Side-chain replacements in a minibinder against a Streptomyces SRPBCC family protein

The binder covers a surface of its target, an SRPBCC family protein from Streptomyces, where a helix runs beside several loops and the end of a strand. Small and nonpolar residues fill the middle of this patch, and charged ones border it. All structures and binding outcomes described here come from computational prediction, not from measurement.

Target sequence: MRRPGRGSGASPRHPDRTTPPLGPAPSGSPHHRPENELMTTFSKKQQYTASASTVWGLIGDFYSVESWMPGIAGTVADTGRRTRTLTLHDGGRLVERLLDEGKRFHHYRFDDPGPLPVRDFTARITVVEEGPDRSAIEWTGSFEPVPGVLGDEAAAGVGGFYQVCLDRITALLGT

Starting binder, 79 residues: EYFEITVRSGNGPFLKWLLPVFLDAMGIRDYEIIPDEDDDGEEVTARISADQLDDIDEFEEKLFDFLFEFRRRRRRRRR

Structure prediction before any mutation:
């Protein structure tokens, strides 16, 4: 066996035996960046036969999501904290905080991910104009999976939920 | 008459929330989520009234596509 995180009281967070990882003498030349390899990302894009203004009219109120997010039984807004607390149909809760917004985007994080198996979750949802009666939603984000859950499994679940929302928007547009 | 579909995941609580979301999105409103009786929390079963399904094979394929990273378990019909 070997060293830190290793043969003594070293943290199990890192079973690496190189002592001093300080070994990468050169700055700007990291030996290995586990954090980068642990981050999981997702990216969704769906097109609509409706103007960007119309689509933004459905989703642009950060504090009101029940019409287009299935599985959400209620929303409580705290606009002073820029948070929305979503009550899930099974009684669970998800707390999301608005980090930034513009003409047709929200950038947000999960303050409390509820039952979702993610940590440090952030996302951006943007409505993109593609023509007078054409638009798209681009929905991207990143997170770390909770311990014990594979990143691909967590990404598939979050991505699947977001895909359900994107499909619901198509249904709401009545086409 | 019912179909039961059992899905396995390393995070049962997340799956327990997510499976109803998928069913509702597919237009399936008459179903029951049955807790994992084995206590390991890795399985979730949905019991679905069969009269809501036009094409059982197509339904299963769509559900599997949503749950790509989850293992699919057996299903069976009940009367």
């Amino acid at each position: 066996m070997r060293r830190p995180g290793r043969g003594s009281g070293a943290s199990p967070r890192h079973p690496d035996r190189t002592t001093p990882p300080l070994g990468p003498a050169p700055s700007g030349s990291p030996h290995h960046r586990p954090e980068n390899e642990l981050m999981t990302t997702f990216s969704k894009k769906q097109q609509y036969t409706a103007s960007a203004s119309t689509v933004w009219g459905l989703i642009g109120d950060f504090y009101s999501v029940e019409s287009w997010m299935p599985g959400i039984a209620g929303t409580v807004a705290d606009t002073g904290r820029r948070t929305r607390t979503l009550t899930l149909h099974d009684g669970g809760r998800l707390v999301e905080r608005l980090l930034d917004e513009g003409k047709r985007f929200h950038h947000y994080r999960f303050d409390d991910p509820g039952p979702l198996p993610v940590r440090d979750f952030t996302a951006r949802i943007t409505v993109v104009e593609e023509g007078p009666d054409r638009s798209a939603i681009e929905w991207t984000g990143s997170f770390e999976p909770v311990p014990g859950v594979l990143g691909d499994e967590a990404a598939a679940g979050v991505g699947g939920f977001y895909q359900v929302c994107l499909d619901r928007i198509t249904a709401l547009l009545g086409t | 008459e019912y179909f039961e579909i059992t899905v396995r995941s390393g995070n049962g609580p997340f799956l327990k929330w997510l499976l109803p979301v998928f069913l509702d999105a597919m237009g399936i409103r008459d179903y029951e989520i049955i807790p994992d009786e084995d206590d390991d929390g890795e399985e979730v079963t949905a019991r679905i009234s069969a009269d809501q399904l036009d094409d059982i094979d197509e339904f299963e394929e769509k559900l599997f596509d949503f749950l790509f990273e989850f293992r699919r378990r057996r299903r069976r019909r009940r009367r």

Initially, the binder's first helix lays F14, W17, L18 and V21 across the target's L88, L116, P117, G157, F161 and V164, while binder S9 hydrogen-bonds to target E153. Each round is compared with the parent, the best design up to that point. Replacements are always in the binder.

Round 1. E69→Q removes the charge from a loop residue lying against target D152, E153 and A156. Predicted affinity is essentially unchanged, and the parent stays. Q69 touches only A156, so any relief from the neighbouring acids may be offset by lost packing.

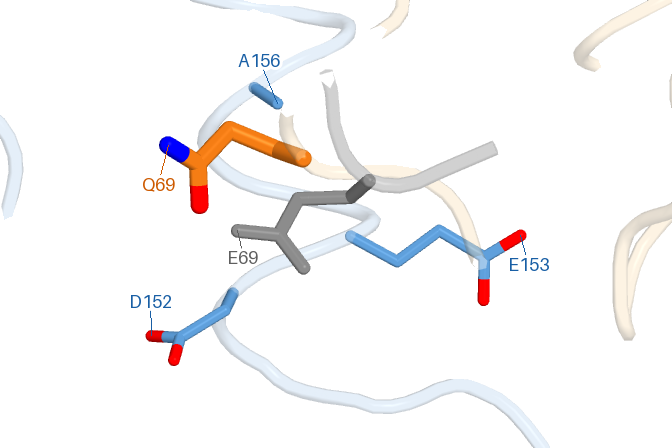
E69→Q near target D152, E153 and A156, with the old side chain gray, the new one orange and target residues blue. These views use one predicted model apiece and draw its polar contacts as dashes; the description keeps to bonds found in a majority of the models.

Round 2. W17→K + A25→W + F66→D alters three helical positions. W17 rests on target L88, L116 and F161, A25 meets V164, and F66 grazes A156, G160 and V164. Computed binding goes down sharply, and the variant is dropped. No reliable pose emerges. Two new charges facing nonpolar surface and a bulky ring replacing a methyl group are all plausible causes.

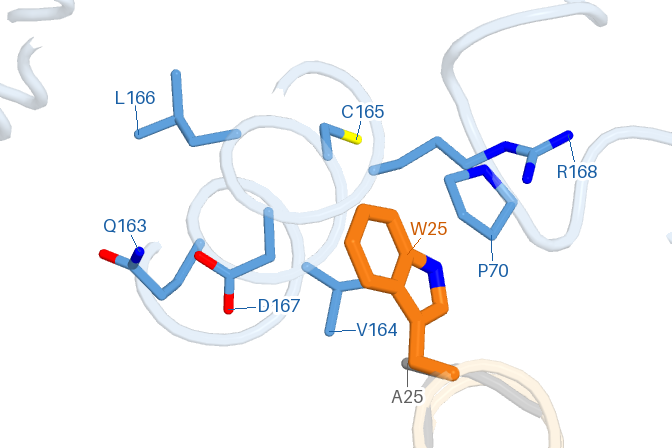
A25→W, overlaid on the parent's pose, with target P70 and Q163 to R168.

Round 3. E69→D shortens the acid beside target D152, E153 and A156. The modelled interaction holds steady, so the parent is retained. D69 sits near the like charge of D152, apparently at little cost.

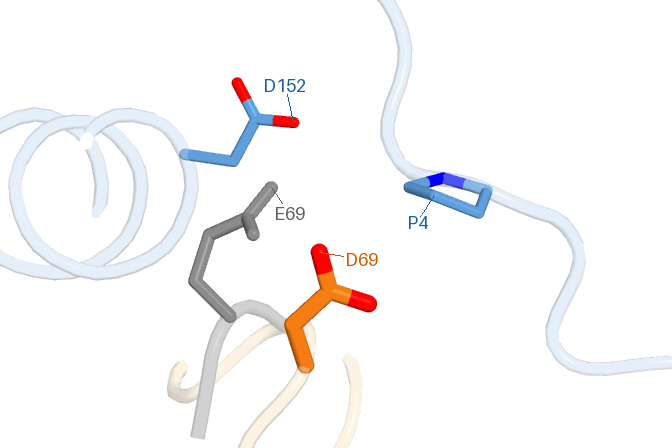
E69→D with target P4 and D152, the parent overlaid on the new pose.

Round 4. E69→I puts a branched hydrocarbon by the same three target residues. The variant performs about as well as the parent in silico and is not adopted. I69 makes no lasting contact, while binder F68 reaches A156 in a shifted pose. Position 69 seems to contribute little.

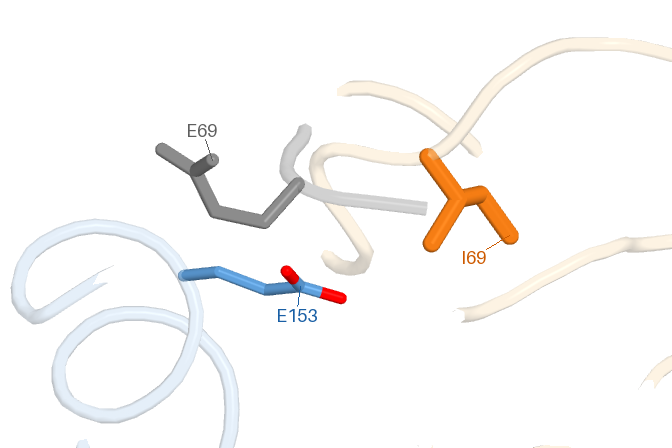
E69→I with target E153, the parent overlaid on the new pose.

Round 5. In P13→K + P20→E + R77→Y, the first-helix prolines 13 and 20 respectively brush target P115 and pack against H89, while R77 has no stable partner. Predicted affinity increases, and this becomes the parent. K13 packs against P115, E20 approaches the like-charged D90, and Y77 stays unengaged. As the binder moves, its K16 forms a salt bridge with D90 and its D24 hydrogen-bonds to the G71 backbone, although S9 releases E153. Removing prolines may regularize the helix, but no replacement is tested alone.

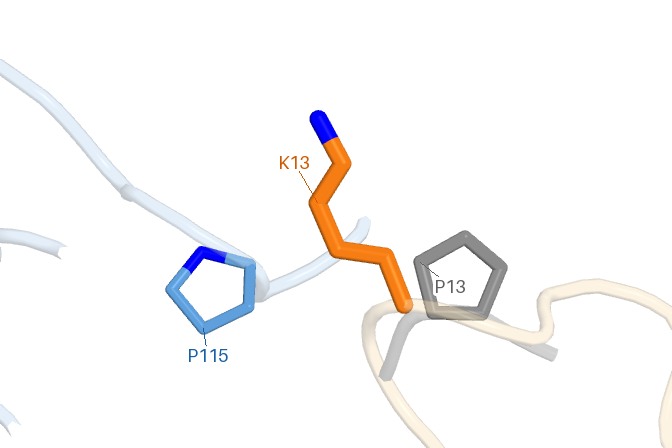
P13→K beside target P115.

Round 6. E20→D + D24→G shortens the acid near target D90 and removes a side chain that hydrogen-bonds to H89 and the G71 backbone. The modelled interaction gets weaker, and neither is kept. D20 remains near D90, and G24 has no regular contact. Lost hydrogen bonds could be responsible, as could the poorer helix propensity of both new residues.

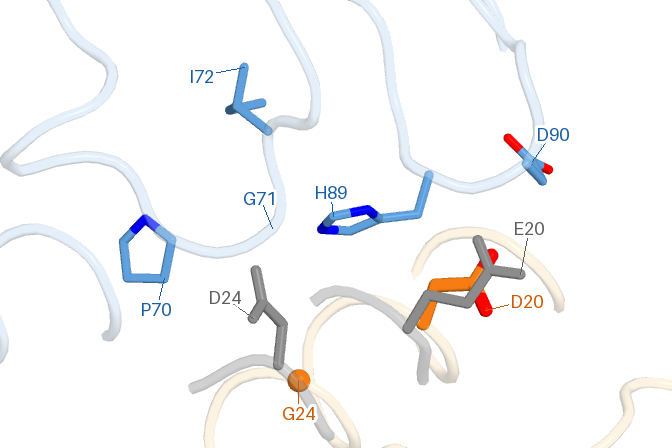
E20→D + D24→G with target P70, G71, I72, H89 and D90.

Round 7. F66→H changes a second-helix ring that now lies on target G160 and V164. The variant underperforms in silico and is set aside. H66 contacts Q163 and V164 and hydrogen-bonds to D167, but leaves G160, while binder D24 loses its bond to H89. The new polar contact apparently cannot replace a nonpolar ring covering the glycine.

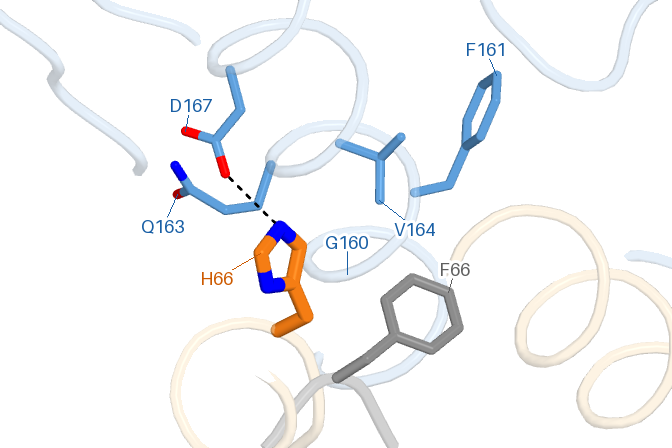
F66→H with target G160, F161, Q163, V164 and D167.

Round 8. F14→V + R72→E replaces a ring spanning target L116, P117, A154 and G157, along with a strand arginine that has no steady contact. Computed binding goes down, leaving the parent in place. V14 reaches only P117, and E72 finds no partner. Valine is probably too short for this hollow, though the charge reversal may also matter.

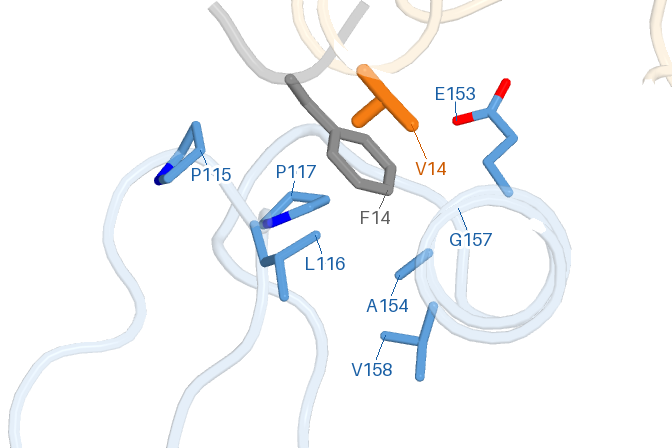
F14→V with target P115 to P117, E153, A154, G157 and V158.

Round 9. N11→Q lengthens a loop amide that skims target P117 and V149. Predicted affinity hardly moves, and N11 stays. Q11 packs against V149, seemingly too small a gain to register.

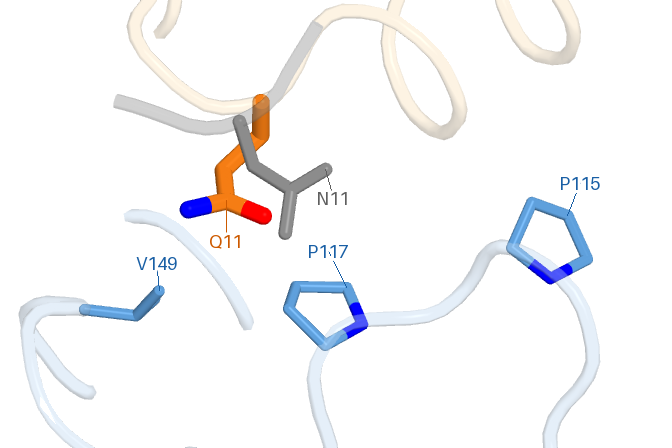
N11→Q near target P115, P117 and V149.

Round 10. R72→F + R74→F exchanges two arginines in the binder's last strand, neither in sustained contact with the target. The modelled interaction gets stronger, and both are carried forward. Neither ring engages the target, so direct contacts do not explain the gain. The pose shifts: binder S9 regains E153, W17 reaches G157, and F14 trades L116 and A154 for V149.

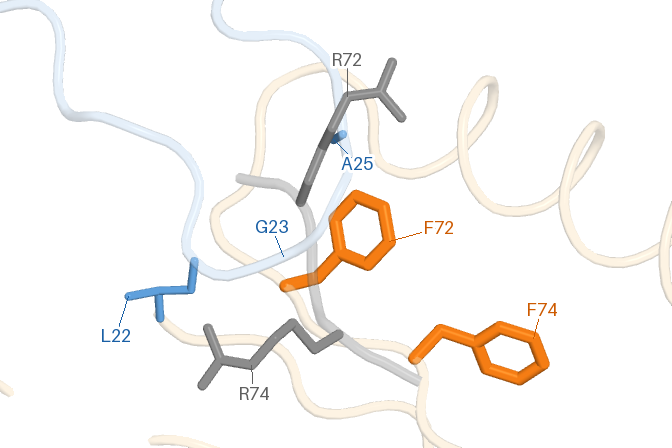
R72→F + R74→F with target L22, G23 and A25, the parent overlaid on the new pose.

Round 11. W17→F shrinks the aromatic residue seated on target P115, L116, G157 and F161. The variant outperforms the parent in silico and succeeds it. F17 keeps P115, L116 and F161 and exchanges G157 for L88, while binder F14 recovers L116 and A154 and L18 returns to G157. The smaller ring probably lets the helix settle more snugly.

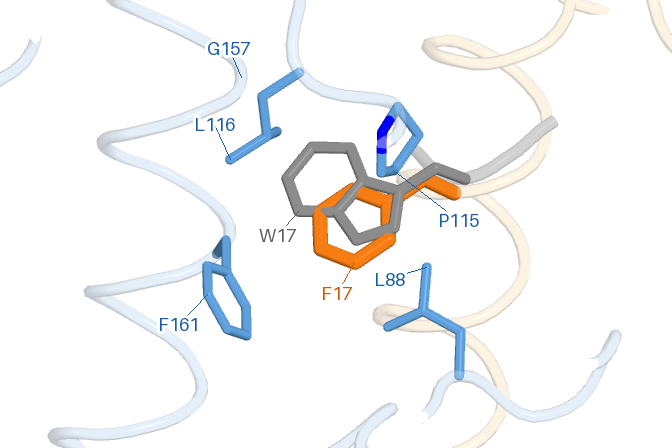
W17→F among target L88, P115, L116, G157 and F161.

Round 12. K16→Q neutralizes the lysine salt-bridged to target D90. Computed binding goes up, giving a new parent. Q16 still packs against D90, and binder K13 takes over the salt bridge. Binder E20 is no longer close to D90, and D24 gives up its bond to H89 and pairs with R168. This better arrangement of charges may explain the gain.

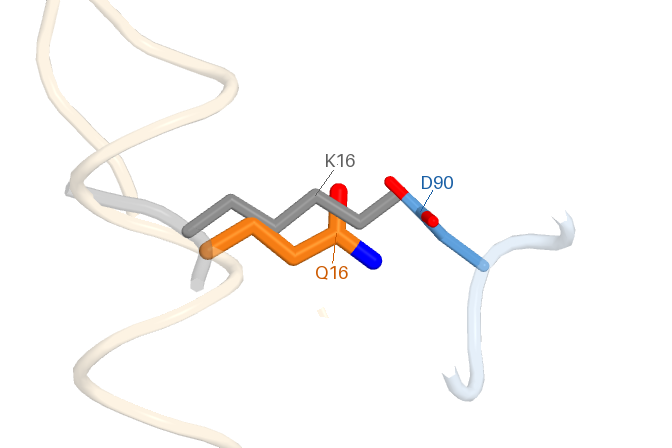
K16→Q beside target D90.

Round 13. A25→Y + E69→D + R76→S changes an alanine against target P70 and V164, the acid by D152 and A156, and an arginine without a fixed partner. Predicted affinity decreases, and the parent stands. Y25 extends to D167 and R168, D69 keeps A156, and S76 is unengaged. Binder F14 loses V149 and E153, and E20 moves back toward D90. Tyrosine may wedge the helix out of place, but its effect is not isolated.

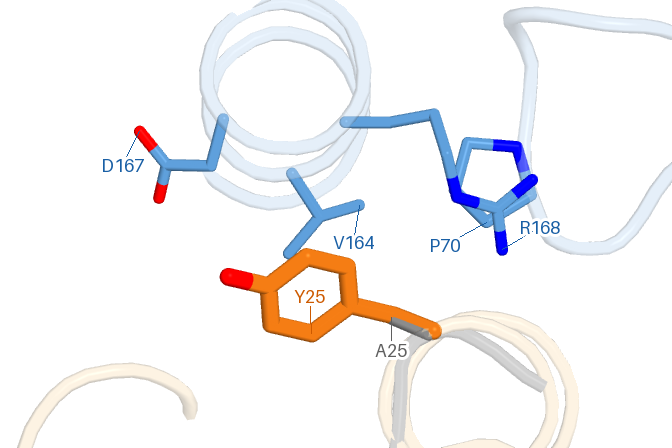
A25→Y with target P70, V164, D167 and R168, the parent overlaid on the new pose.

Round 14. N11→F + R75→E replaces an asparagine now resting on target V149 and a strand arginine with no consistent contact. The modelled interaction gets much weaker, so both are discarded. F11 still meets V149, and E75 has no partner. Binder S9 loses E153, F14 loses V149 and E153, and E20 nears D90. Crowding by the new ring is possible, as is an indirect effect of the charge reversal.

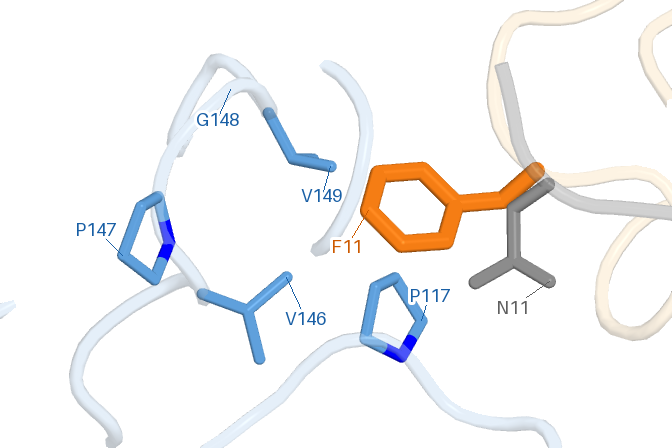
N11→F with target P117 and V146 to V149, the parent overlaid on the new pose.

Round 15. R75→E + R78→I replaces two arginines near the C-terminus, neither holding on to the target. The variant underperforms in silico and is not kept. The new residues are also unengaged, yet the same S9 and F14 contacts disappear. That displacement therefore does not require F11, and the shared R75→E is a suspect.

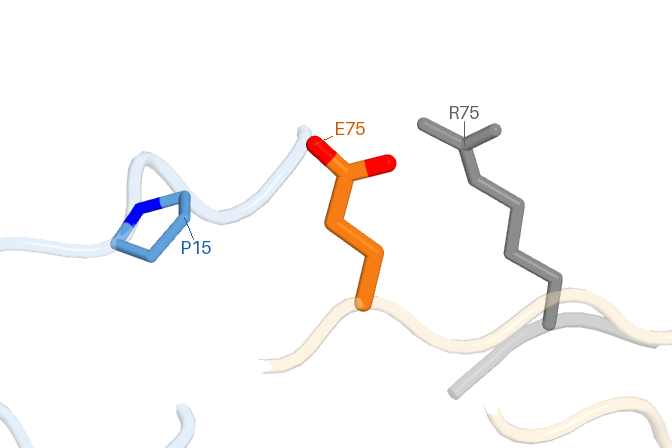
R75→E with target P15, the parent overlaid on the new pose.

Round 16. E69→D + R75→E + R76→S combines a change beside target D152 and A156 with the removal of two unpartnered arginines. Computed binding goes down, and the parent remains. D69 only brushes A156, while E75 and S76 graze the target's N-terminal segment. Binder S9 and F14 lose the same contacts again. Since E69→D was neutral in an earlier parent, the arginine replacements are the likelier cause, by a route the contacts do not reveal.

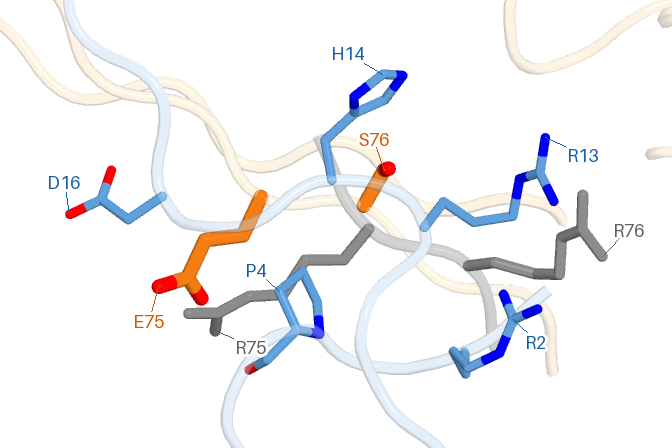
R75→E + R76→S with target R2, P4, R13, H14 and D16, the parent overlaid on the new pose.

The best design is that of round 12, carrying P13→K + K16→Q + W17→F + P20→E + R72→F + R74→F + R77→Y. Its predicted affinity is far above that of the start, and its interface is modelled with confidence.

Final binder: EYFEITVRSGNGKFLQFLLEVFLDAMGIRDYEIIPDEDDDGEEVTARISADQLDDIDEFEEKLFDFLFEFRFRFRRYRR

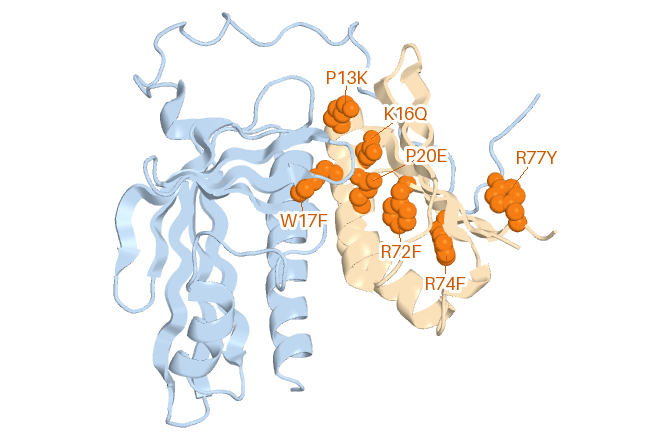
The final complex, with the target pale blue, the binder pale orange and side chains that differ from the start as orange spheres.

For this target, the predictions favor a nonpolar helical face bordered by polar partners. Binder F14 spans the target's L116, P117, V149, A154 and G157, and phenylalanine is preferred to tryptophan at position 17, against L88, P115, L116 and F161. Binder L18, V21, A25 and F66 cover G157, F161, V164 and G160. At the rim, the favored arrangement pairs binder S9 with E153, K13 with D90, and D24 with G71 and R168, leaving a neutral glutamine at 16. Position 69 tolerates varied side chains.

Histidine at 66 is predicted to weaken binding. Evidence from combined replacements also argues against prolines at 13 and 20, valine at 14, charges at 17 or 66, glycine at 24, and large rings at 11 or 25. Away from the interface, the predictions favor the F72 and F74 pair and disfavor every variant carrying E75, for reasons that remain uncertain.